# Antibody Fv variants against 2-iminobutanoate/2-iminopropanoate deaminase

Target, 2-iminobutanoate/2-iminopropanoate deaminase: MSSLVRKVISTAKAPAAIGPYSQAVQVDRTVYVSGQVGLDPSSGKLVPGGVVEETKQALTNMGEILKAAGCDFTNVVKTTVLLADMNDFTTVNEIYKQYFKSNFPARAAYQVAALPLGSRVEIEAIAVQGPLSIATL

Starting Fv, with heavy chain (HC) and light chain (LC) each numbered sequentially: VH: EVTLKESGPALVKPTQTLTLTCTFSGFSPNELFHFDGWIRQPPGKALEWLANIHYFDDKYYNPSLKNRLTISKDTSKNQVVLTMTNMDPVDTATYYCARSSGAGISVWGQGTMVTVSS VL: DIQMTQSPSSLSASVGDRVTITCLASEDISDYLAWYQQKPGKAPKLLIYAADKLQSGVPSRFSGSGSGTDYTLTISSLQPEDFATYYCQQLKSKPYTFGGGTKVEIK

Predicted structure:
Amino acid sequence: MSSLVRKVISTAKAPAAIGPYSQAVQVDRTVYVSGQVGLDPSSGKLVPGGVVEETKQALTNMGEILKAAGCDFTNVVKTTVLLADMNDFTTVNEIYKQYFKSNFPARAAYQVAALPLGSRVEIEAIAVQGPLSIATL
Amino acid sequence: EVTLKESGPALVKPTQTLTLTCTFSGFSPNELFHFDGWIRQPPGKALEWLANIHYFDDKYYNPSLKNRLTISKDTSKNQVVLTMTNMDPVDTATYYCARSSGAGISVWGQGTMVTVSS
Amino acid sequence: DIQMTQSPSSLSASVGDRVTITCLASEDISDYLAWYQQKPGKAPKLLIYAADKLQSGVPSRFSGSGSGTDYTLTISSLQPEDFATYYCQQLKSKPYTFGGGTKVEIK
């Protein structure tokens, strides 16, 4: 039998799934991380401080989910950055650089009509487990 | 700050259906993503989880009781309702409503004692 | 169902003592563990979430530790207001079961 295994990834240290979704799903070595907003895992509330603090918290939440999947930020190959206001992109990008330091993921970034709880930012990711070798041209 | 208050009968006869209502007050705009539920505690005994209803109306029940329990919400009244059928004296307990973010139950009602006897 | 075995079921201690309460889960609960304090006639109060995270407003003398199946609540220096019953709860899988409780009494 050659079916792929579908594994739900979860951690108590990131906001719980409150609807029909998982914090992440793994198939083979690929990890699909749900979009993260600036929620405090303990209270379920958006952190105060606007887009700056929300971006830090969203990436902290993503980091916990990646860790539960045996990954870190260097395993991330794709991100999607959703913004309530495109004018916030420079600010979000400066914080993003503190988590994604080299071998940057492929990225889409765009403004949406609304985000959950009036969030200023939401970030989703795709990661691949294991050490990733950097290809030479 | 959100507060929770249970209401319902203090005395129920065996075989009757218990209906408990949890009313939320002190609304906070940042608390849309929660799940609400019910916990009971027989006198002098441990806590027992009964049911949850999530923000998006997904419902989950304790499997040992799921044929007896129904949970619903009425967002227009800020209420969550638990119905428990075929009550028995062993169901005598304090019933708490609760709100959780998934990490633990951070908000509890004061509890309501329900006695099941003839 | 995940069974939570809490020990001891009761203990006697003096003000200033270090108190340790344990919970053993029947299977891995991956830090999905909360600790509660309950005083007579009152609703439980959340102390610790995610095994080791202190709830806002809870004194720092309370701490949680452990992983996998073995978890511990520690009160570093017992205060008069800490005489209560303590419960653990797993939040890994439904039903979200509680431990049997540990009653902490004045010696």
């Amino acid at each position: 039998m050659s079916s792929l295994v579908r594994k739900v990834i979860s951690t108590a240290k990131a906001p719980a799934a409150i609807g029909p979704y998982s914090q992440a799903v793994q198939v083979d070595r690929t990890v699909y991380v749900s979009g993260q907003v600036g929620l405090d895992p303990s209270s379920g509330k958006l952190v105060p401080g606007g887009v700056v603090e929300e971006t830090k918290q969203a990436l902290t939440n993503m980091g916990e989910i990646l860790k539960a999947a045996g990954c870190d930020f260097t395993n991330v190959v794709k991100t999607t950055v959703l913004l309530a206001d495109m004018n916030d992109f420079t600010t979000v990008n400066e914080i993003y650089k503190q988590y994604f330091k080299s071998n940057f993921p492929a990225r889409a970034a765009y403004q949406v009509a609304a985000l959950p709880l009036g969030s200023r930012v939401e970030i989703e990711a795709i990661a691949v487990q294991g050490p990733l070798s950097i290809a030479t041209l | 700050e959100v507060t929770l208050k249970e209401s319902g009968p203090a005395l129920v006869k065996p075989t009757q259906t218990l209906t408990l209502t949890c009313t939320f007050s002190g609304f906070s705009p940042n608390e849309l993503f929660h799940f609400d539920g019910w916990i009971r505690q027989p006198p002098g005994k441990a806590l027992e989880w009964l049911a949850n209803i999530h923000y998006f109306d997904d419902k989950y029940y304790n499997p040992s009781l799921k044929n007896r329990l129904t949970i619903s919400k009425d967002t227009s009244k800020n209420q969550v309702v638990l119905t428990m059928t075929n009550m028995d004296p062993v169901d005598t307990a304090t019933y708490y409503c609760a709100r959780s973010s998934g990490a633990g139950i951070s908000v509890w009602g004061q509890g309501t004692m329900v006695t099941v006897s003839s | 169902d995940i069974q939570m075995t809490q020990s001891p079921s009761s203990l006697s201690a003096s003000v200033g003592d270090r108190v340790t309460i344990t919970c053993l889960a029947s299977e891995d609960i991956s830090d999905y563990l909360a600790w509660y304090q309950q005083k007579p006639g009152k609703a439980p109060k959340l102390l610790i979430y995610a095994a080791d995270k202190l709830q806002s407003g809870v004194p720092s003398r309370f701490s949680g530790s452990g992983s996998g199946t073995d978890y511990t609540l520690t009160i570093s220096s017992l205060q008069p207001e800490d005489f209560a019953t303590y419960y653990c709860q797993q939040l890994k899988s439904k039903p979200y079961t509680f431990g049997g409780g540990t009653k902490v009494e004045i010696k």

All structures and binding outcomes here come from computation, and none has been measured.

Trial 1. LC Y32W, in CDR-L1, is predicted to be beneficial. The tyrosine hydrogen-bonds to target S10 and the T11 backbone and lies against S10, T11 and A12. Tryptophan gives up the backbone bond but keeps the other contacts and also reaches target A16. Its larger ring probably gains by covering more of this loop of small residues. The variant becomes the best design so far.

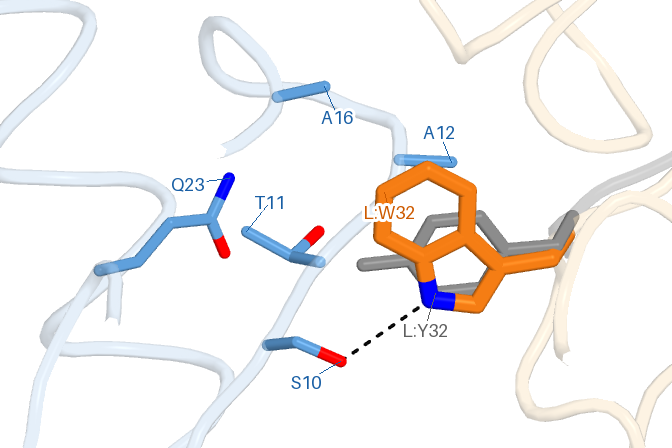
LC Y32W near target S10, T11, A12 and A16, with the old side chain in gray, the new one in orange and target residues in blue. Only one of the repeated predictions is pictured each time, with dashes for its possible hydrogen bonds; the discussion ignores those that don't recur across predictions.

Trial 2. With HC F35W in CDR-H1 and LC K53E in CDR-L2, predicted binding is much stronger. LC K53 rests against target K13, bringing two positive charges together, whereas glutamate keeps the contact and forms a salt bridge. Meanwhile, LC D31 loses its own bridge to target K13, LC W32 no longer packs against target S10, and HC W35 only grazes target I18, where phenylalanine fits closely. The charge reversal is the likelier source of the gain, although neither mutation is tested alone. Both are carried forward.

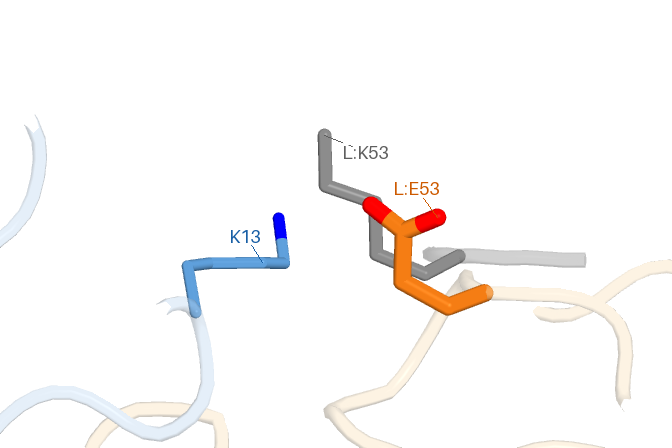
LC K53E beside target K13.

Trial 3. The combination of HC H34F in CDR-H1 and HC H54Q in CDR-H2 is predicted to be neutral. Phenylalanine trades a hydrogen bond to the target S43 backbone for wider packing across S43, G44 and K45. Glutamine stays against target I18 and adds a bond to the G19 backbone, while HC S101 loses its bond to target P41. These gains and losses may cancel, and neither mutation is kept.

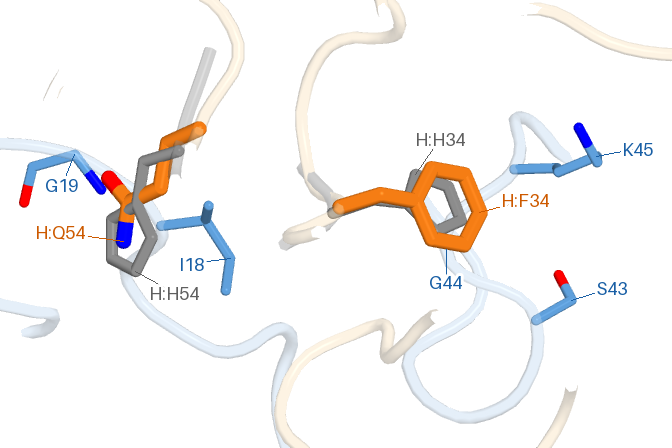
HC H34F and HC H54Q with target I18, G19, S43, G44 and K45.

Trial 4. LC W32H together with LC A50W, in CDR-L2, is expected to reduce affinity sharply. In the best design so far, LC W32 covers target T11, A12 and A16, and the small LC A50 sits against target A12 and K13. The variant cannot be placed reliably on the target, so its contacts are unknown. Histidine offers less surface, and tryptophan may not fit where alanine does. The pair is discarded.

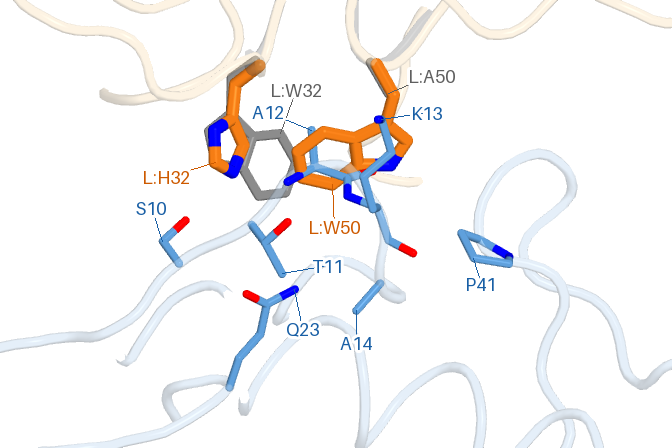
LC W32H and LC A50W laid onto the earlier design's pose, near target S10, T11, A12 and K13.

Trial 5. Computed binding goes down steeply with LC W32Y and LC A50K, and both are dropped. No dependable binding geometry emerges. Tyrosine at LC 32 is compatible with the starting complex, so suspicion falls mainly on the lysine, which would put a long, positively charged side chain beside target K13. The reversion probably adds a cost of its own, given trial 1.

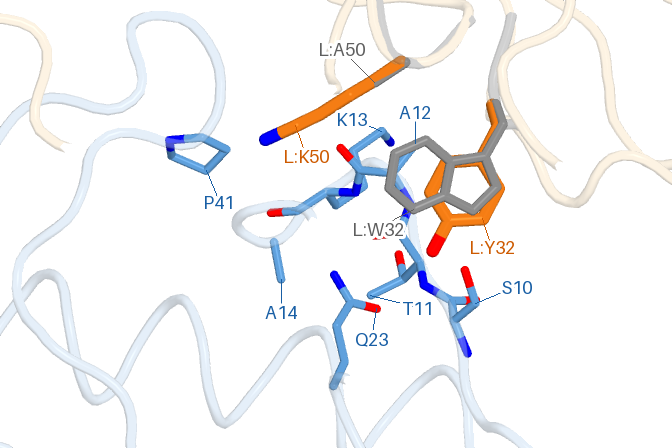
LC W32Y and LC A50K superimposed on the earlier design's pose, near target S10, T11, A12 and K13.

Trial 6. HC F33E in CDR-H1 and HC S101D in CDR-H3 are together predicted to destabilize the complex greatly. HC F33 lies on a hydrophobic patch formed by target L39, P116 and L117, of which glutamate retains only L39. Aspartate loses the serine's hydrogen bonds to the backbone of target P41 and S42, plausibly because a carboxylate cannot replace a hydroxyl as a donor. HC H34 also parts from target S43 and G44. Neither mutation is retained.

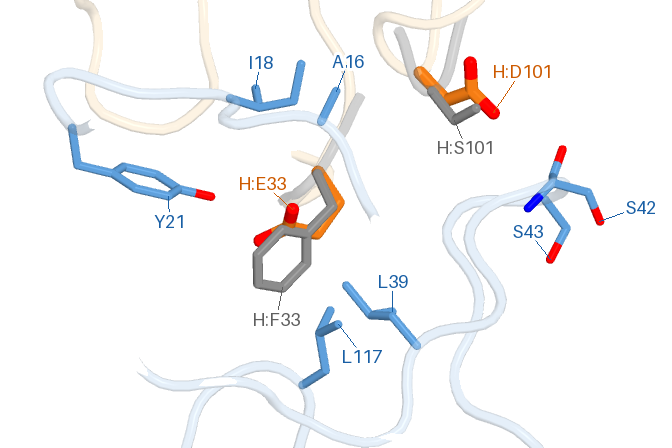
HC F33E and HC S101D among target A16, I18, L39, S42, S43 and L117.

Trial 7. For HC F33S with LC D52G, in CDR-L2, predicted binding is weaker. Serine touches target L39 and G44 and bonds to the G44 backbone, but leaves P116 and L117. Glycine removes one of the two salt bridges to target K13, and LC A50 and LC E53 stop packing against that lysine. LC Y49 gains a hydrogen bond to target S42 as HC S101 loses one to target P41. The new polar contacts apparently fall short of compensating, and the best design so far stands.

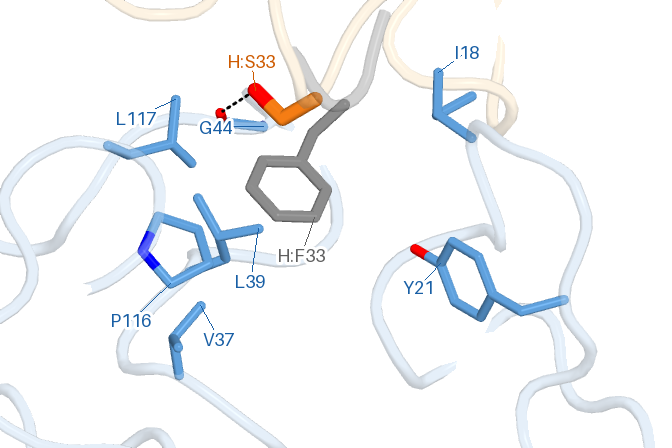
HC F33S with target L39, G44, P116 and L117.

Trial 8. Pairing HC F33P with LC A50V is predicted to be strongly deleterious. The modelled complex is too uncertain to supply contacts. Proline removes the aromatic ring and may distort CDR-H1, while branched valine may crowd target A12 and K13. Either could account for the result, and both are set aside.

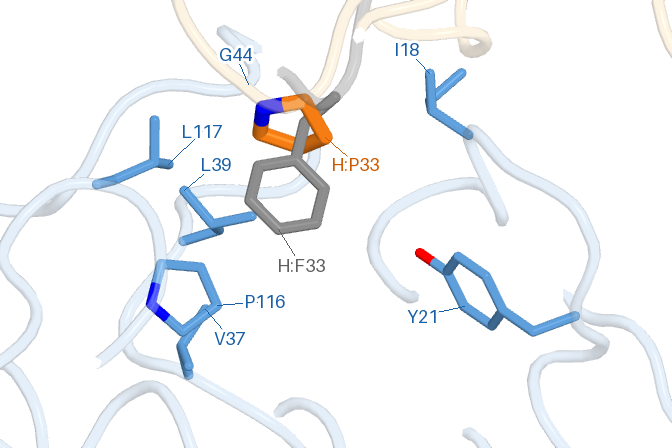
HC F33P near target L39, G44, P116 and L117.

Trial 9. HC F33N plus HC D58I, in CDR-H2, makes predicted binding much weaker and is not kept. Asparagine holds target L39 but loses P116 and L117. HC position 58 is peripheral, only brushing target P20 after the mutation and G19 and P20 before it. Lost hydrophobic contact at HC 33 thus seems the larger cost, although the salt bridge from LC E53 to target K13 also disappears.

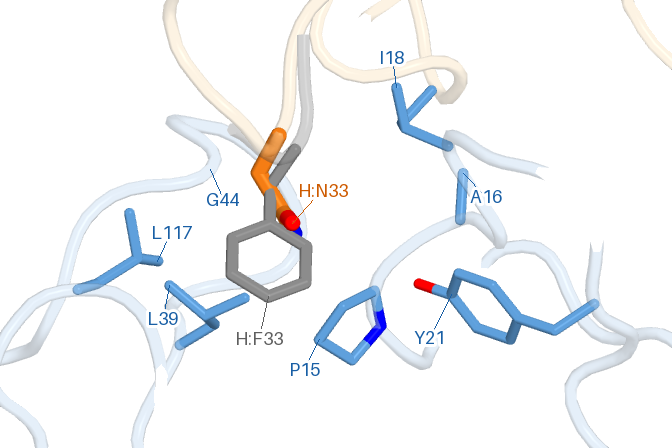
HC F33N with target I18, Y21, L39, G44 and L117.

Trial 10. When HC F56V in CDR-H2 is combined with LC A50W, computed binding goes down a long way. HC F56 has only a glancing contact with target P20 beforehand, and the variant yields no trustworthy pose. The same happens in trials 4, 5 and 8, which also enlarge LC A50. This suggests limited room beside target A12 and K13, although a second mutation is always present. The best design so far is unchanged.

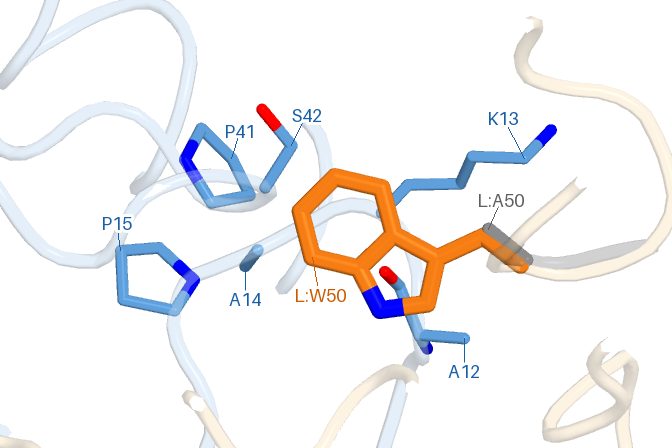
LC A50W laid onto the earlier design's pose, beside target A12, K13, A14 and P15.

Trial 11. HC F33I with HC A103I, in CDR-H3, is expected to reduce affinity greatly. The Fv shifts on the target, and HC I33 has no stable contact, while HC I103 presses against target A12, P41 and S42. HC N30 and HC E31 pick up target L46 and K45, respectively, but HC H34 loses target S43 and G44, and HC H54 loses target I18. Added bulk in CDR-H3 may push the Fv into a less favorable position. The variant is discarded.

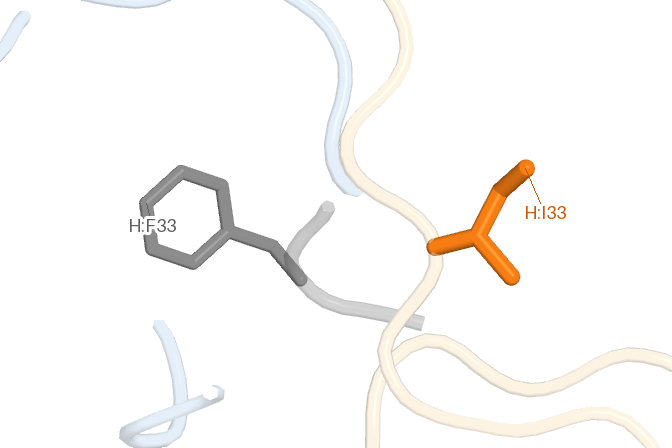
HC F33I with the old binder laid onto the new pose and no target residue close enough to be drawn.

Trial 12. Predicted binding is far weaker with HC F33L and LC W32S, so neither is carried forward. Leucine contacts target I18, L39 and the G44 backbone, leaving P116 and L117. Nearby, HC L32 loses target L117, and HC H34 loses target S43 and G44. Serine at LC 32 keeps only a faint contact with target A12. Removing a large ring from each chain probably weakens two separate parts of the interface.

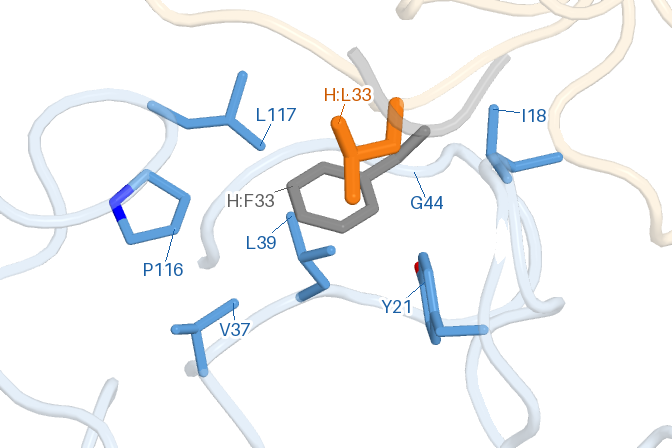
HC F33L with target I18, L39, G44, P116 and L117.

Trial 13. HC G102H in CDR-H3 and LC D31F in CDR-L1 are jointly predicted to destabilize the complex severely. The glycine only skims target A16 and I18, and the aspartate skims target A12. With no reliable structure for the variant, these sparse contacts do not explain the loss. CDR-H3 may need the small size or backbone freedom of glycine. Both mutations are dropped.

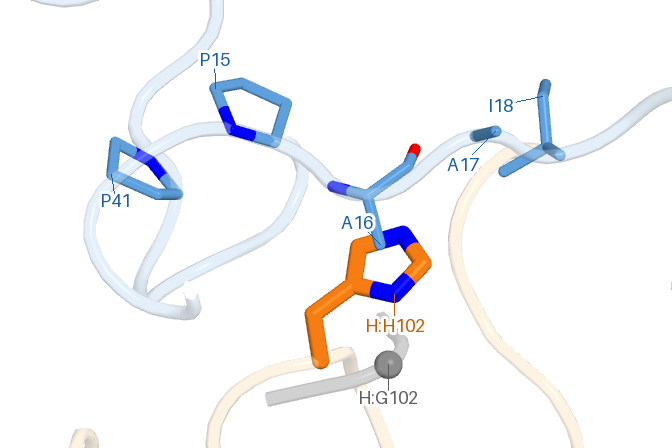
HC G102H near target P15, A16, A17, I18 and P41.

Trial 14. HC L32N, in CDR-H1, leaves computed binding about the same. Leucine lies against target P116 and L117, whereas asparagine meets target G44 and K45 and bonds to the S43 backbone. HC H34 loses its contacts with that loop, but HC E31 gains target K45, and HC F33 gains target I18 and a backbone bond to G44. CDR-H1 appears to settle into an equivalent arrangement. The best design so far keeps its leucine.

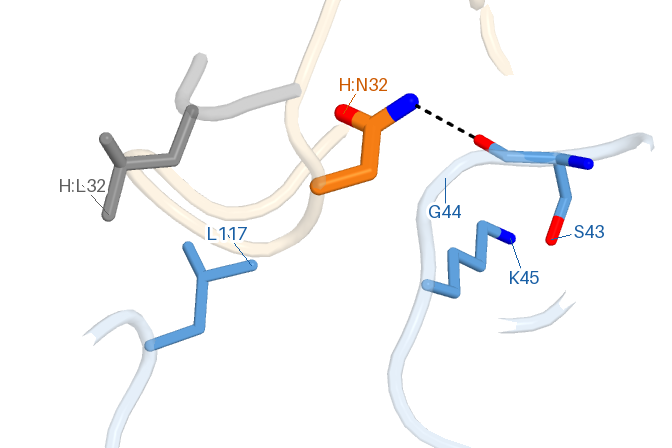
HC L32N with the old binder laid onto the new pose, near target S43, G44, K45 and L117.

Trial 15. HC F33Y with HC H54N is expected to enhance affinity. Tyrosine preserves the ring's contacts with target L39, P116 and L117. Asparagine lies only loosely by target I18 and G19, giving up the histidine's packing against I18, and neighboring HC F56 now rests on target G19. The gain may reflect a closer fit of CDR-H2 with the hydrophobic patch still covered, but it cannot be assigned to either mutation. This variant becomes the best design so far.

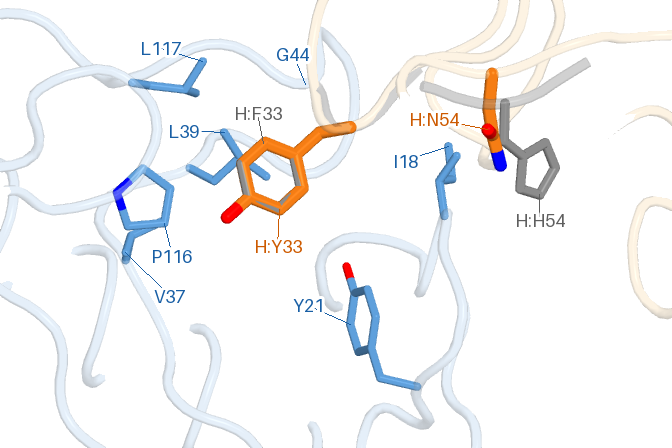
HC F33Y and HC H54N with target I18, L39, P116 and L117.

Trial 16. HC N54S and LC W32L, taken together, are predicted to be highly deleterious. No credible pose is obtained. HC N54 has little direct contact to lose, whereas leucine at LC 32 can supply neither the tryptophan's hydrogen bond to target S10 nor its broad, flat face. The LC mutation is therefore the more plausible cause. Neither is kept.

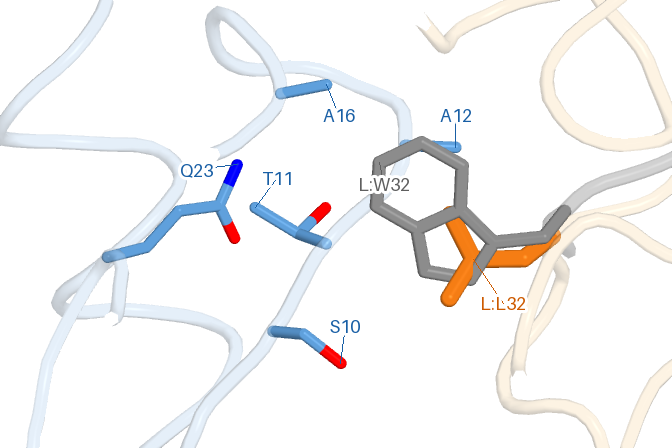
LC W32L near target S10, T11, A12 and A16.

Trial 17. With HC Y33V alone, computed binding goes down sharply. Valine still touches target L39 and L117 and adds G44, but it no longer reaches P116. This single mutation suggests that hydrophobic character is not enough at HC 33, and that the patch calls for the reach and shape of an aromatic ring. Tyrosine is retained.

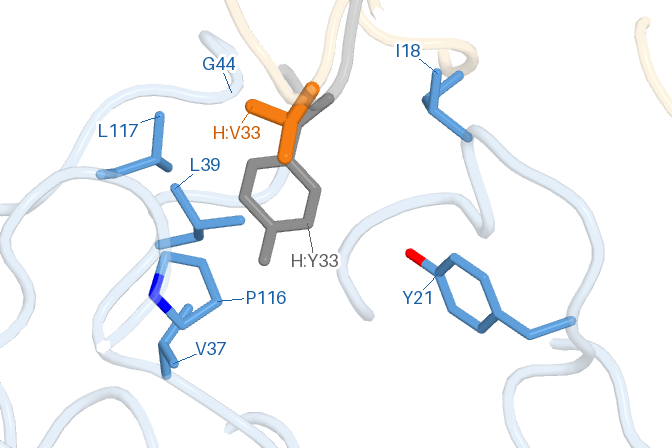
HC Y33V with target L39, G44, P116 and L117.

The best design overall is that of trial 15, which carries HC F33Y, F35W and H54N together with LC Y32W and K53E. Its predicted binding is much stronger than that of the starting Fv, and its interface is modelled with confidence.

Final Fv: VH: EVTLKESGPALVKPTQTLTLTCTFSGFSPNELYHWDGWIRQPPGKALEWLANINYFDDKYYNPSLKNRLTISKDTSKNQVVLTMTNMDPVDTATYYCARSSGAGISVWGQGTMVTVSS VL: DIQMTQSPSSLSASVGDRVTITCLASEDISDWLAWYQQKPGKAPKLLIYAADELQSGVPSRFSGSGSGTDYTLTISSLQPEDFATYYCQQLKSKPYTFGGGTKVEIK

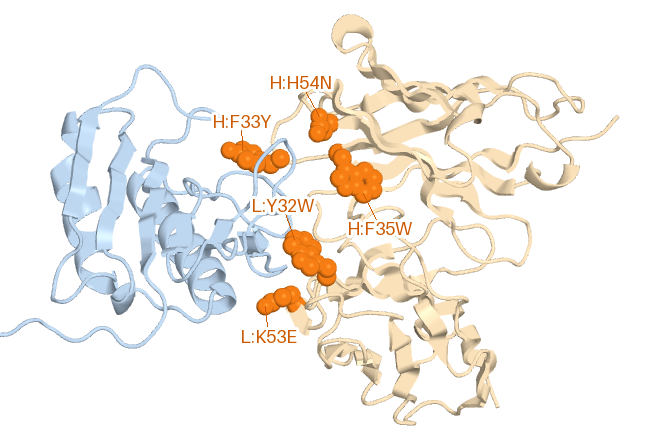
The whole final complex, with the target in pale blue, the binder in pale orange and side chains that differ from the start as orange spheres.

The predictions favor a binder that holds this target's loops with two aromatic side chains and a pair of acids. At HC 33, tyrosine or phenylalanine spans target L39, P116 and L117. At LC 32, tryptophan covers target T11, A12 and A16 and bonds to S10, and it is preferred over tyrosine. LC D52 and LC E53 both form salt bridges with target K13. In support, HC S101 and HC H34 hydrogen-bond to the target backbone from P41 to S43, and HC F56 lies on target G19 and P20. HC positions 32, 34 and 54 appear to tolerate some substitution.

The predictions disfavor non-aromatic residues at HC 33 and smaller residues at LC 32. On the less direct evidence of paired mutations, they also disfavor anything larger than alanine at LC 50, positive charge or the loss of an acid near target K13, and added bulk or charge at HC 101 to 103.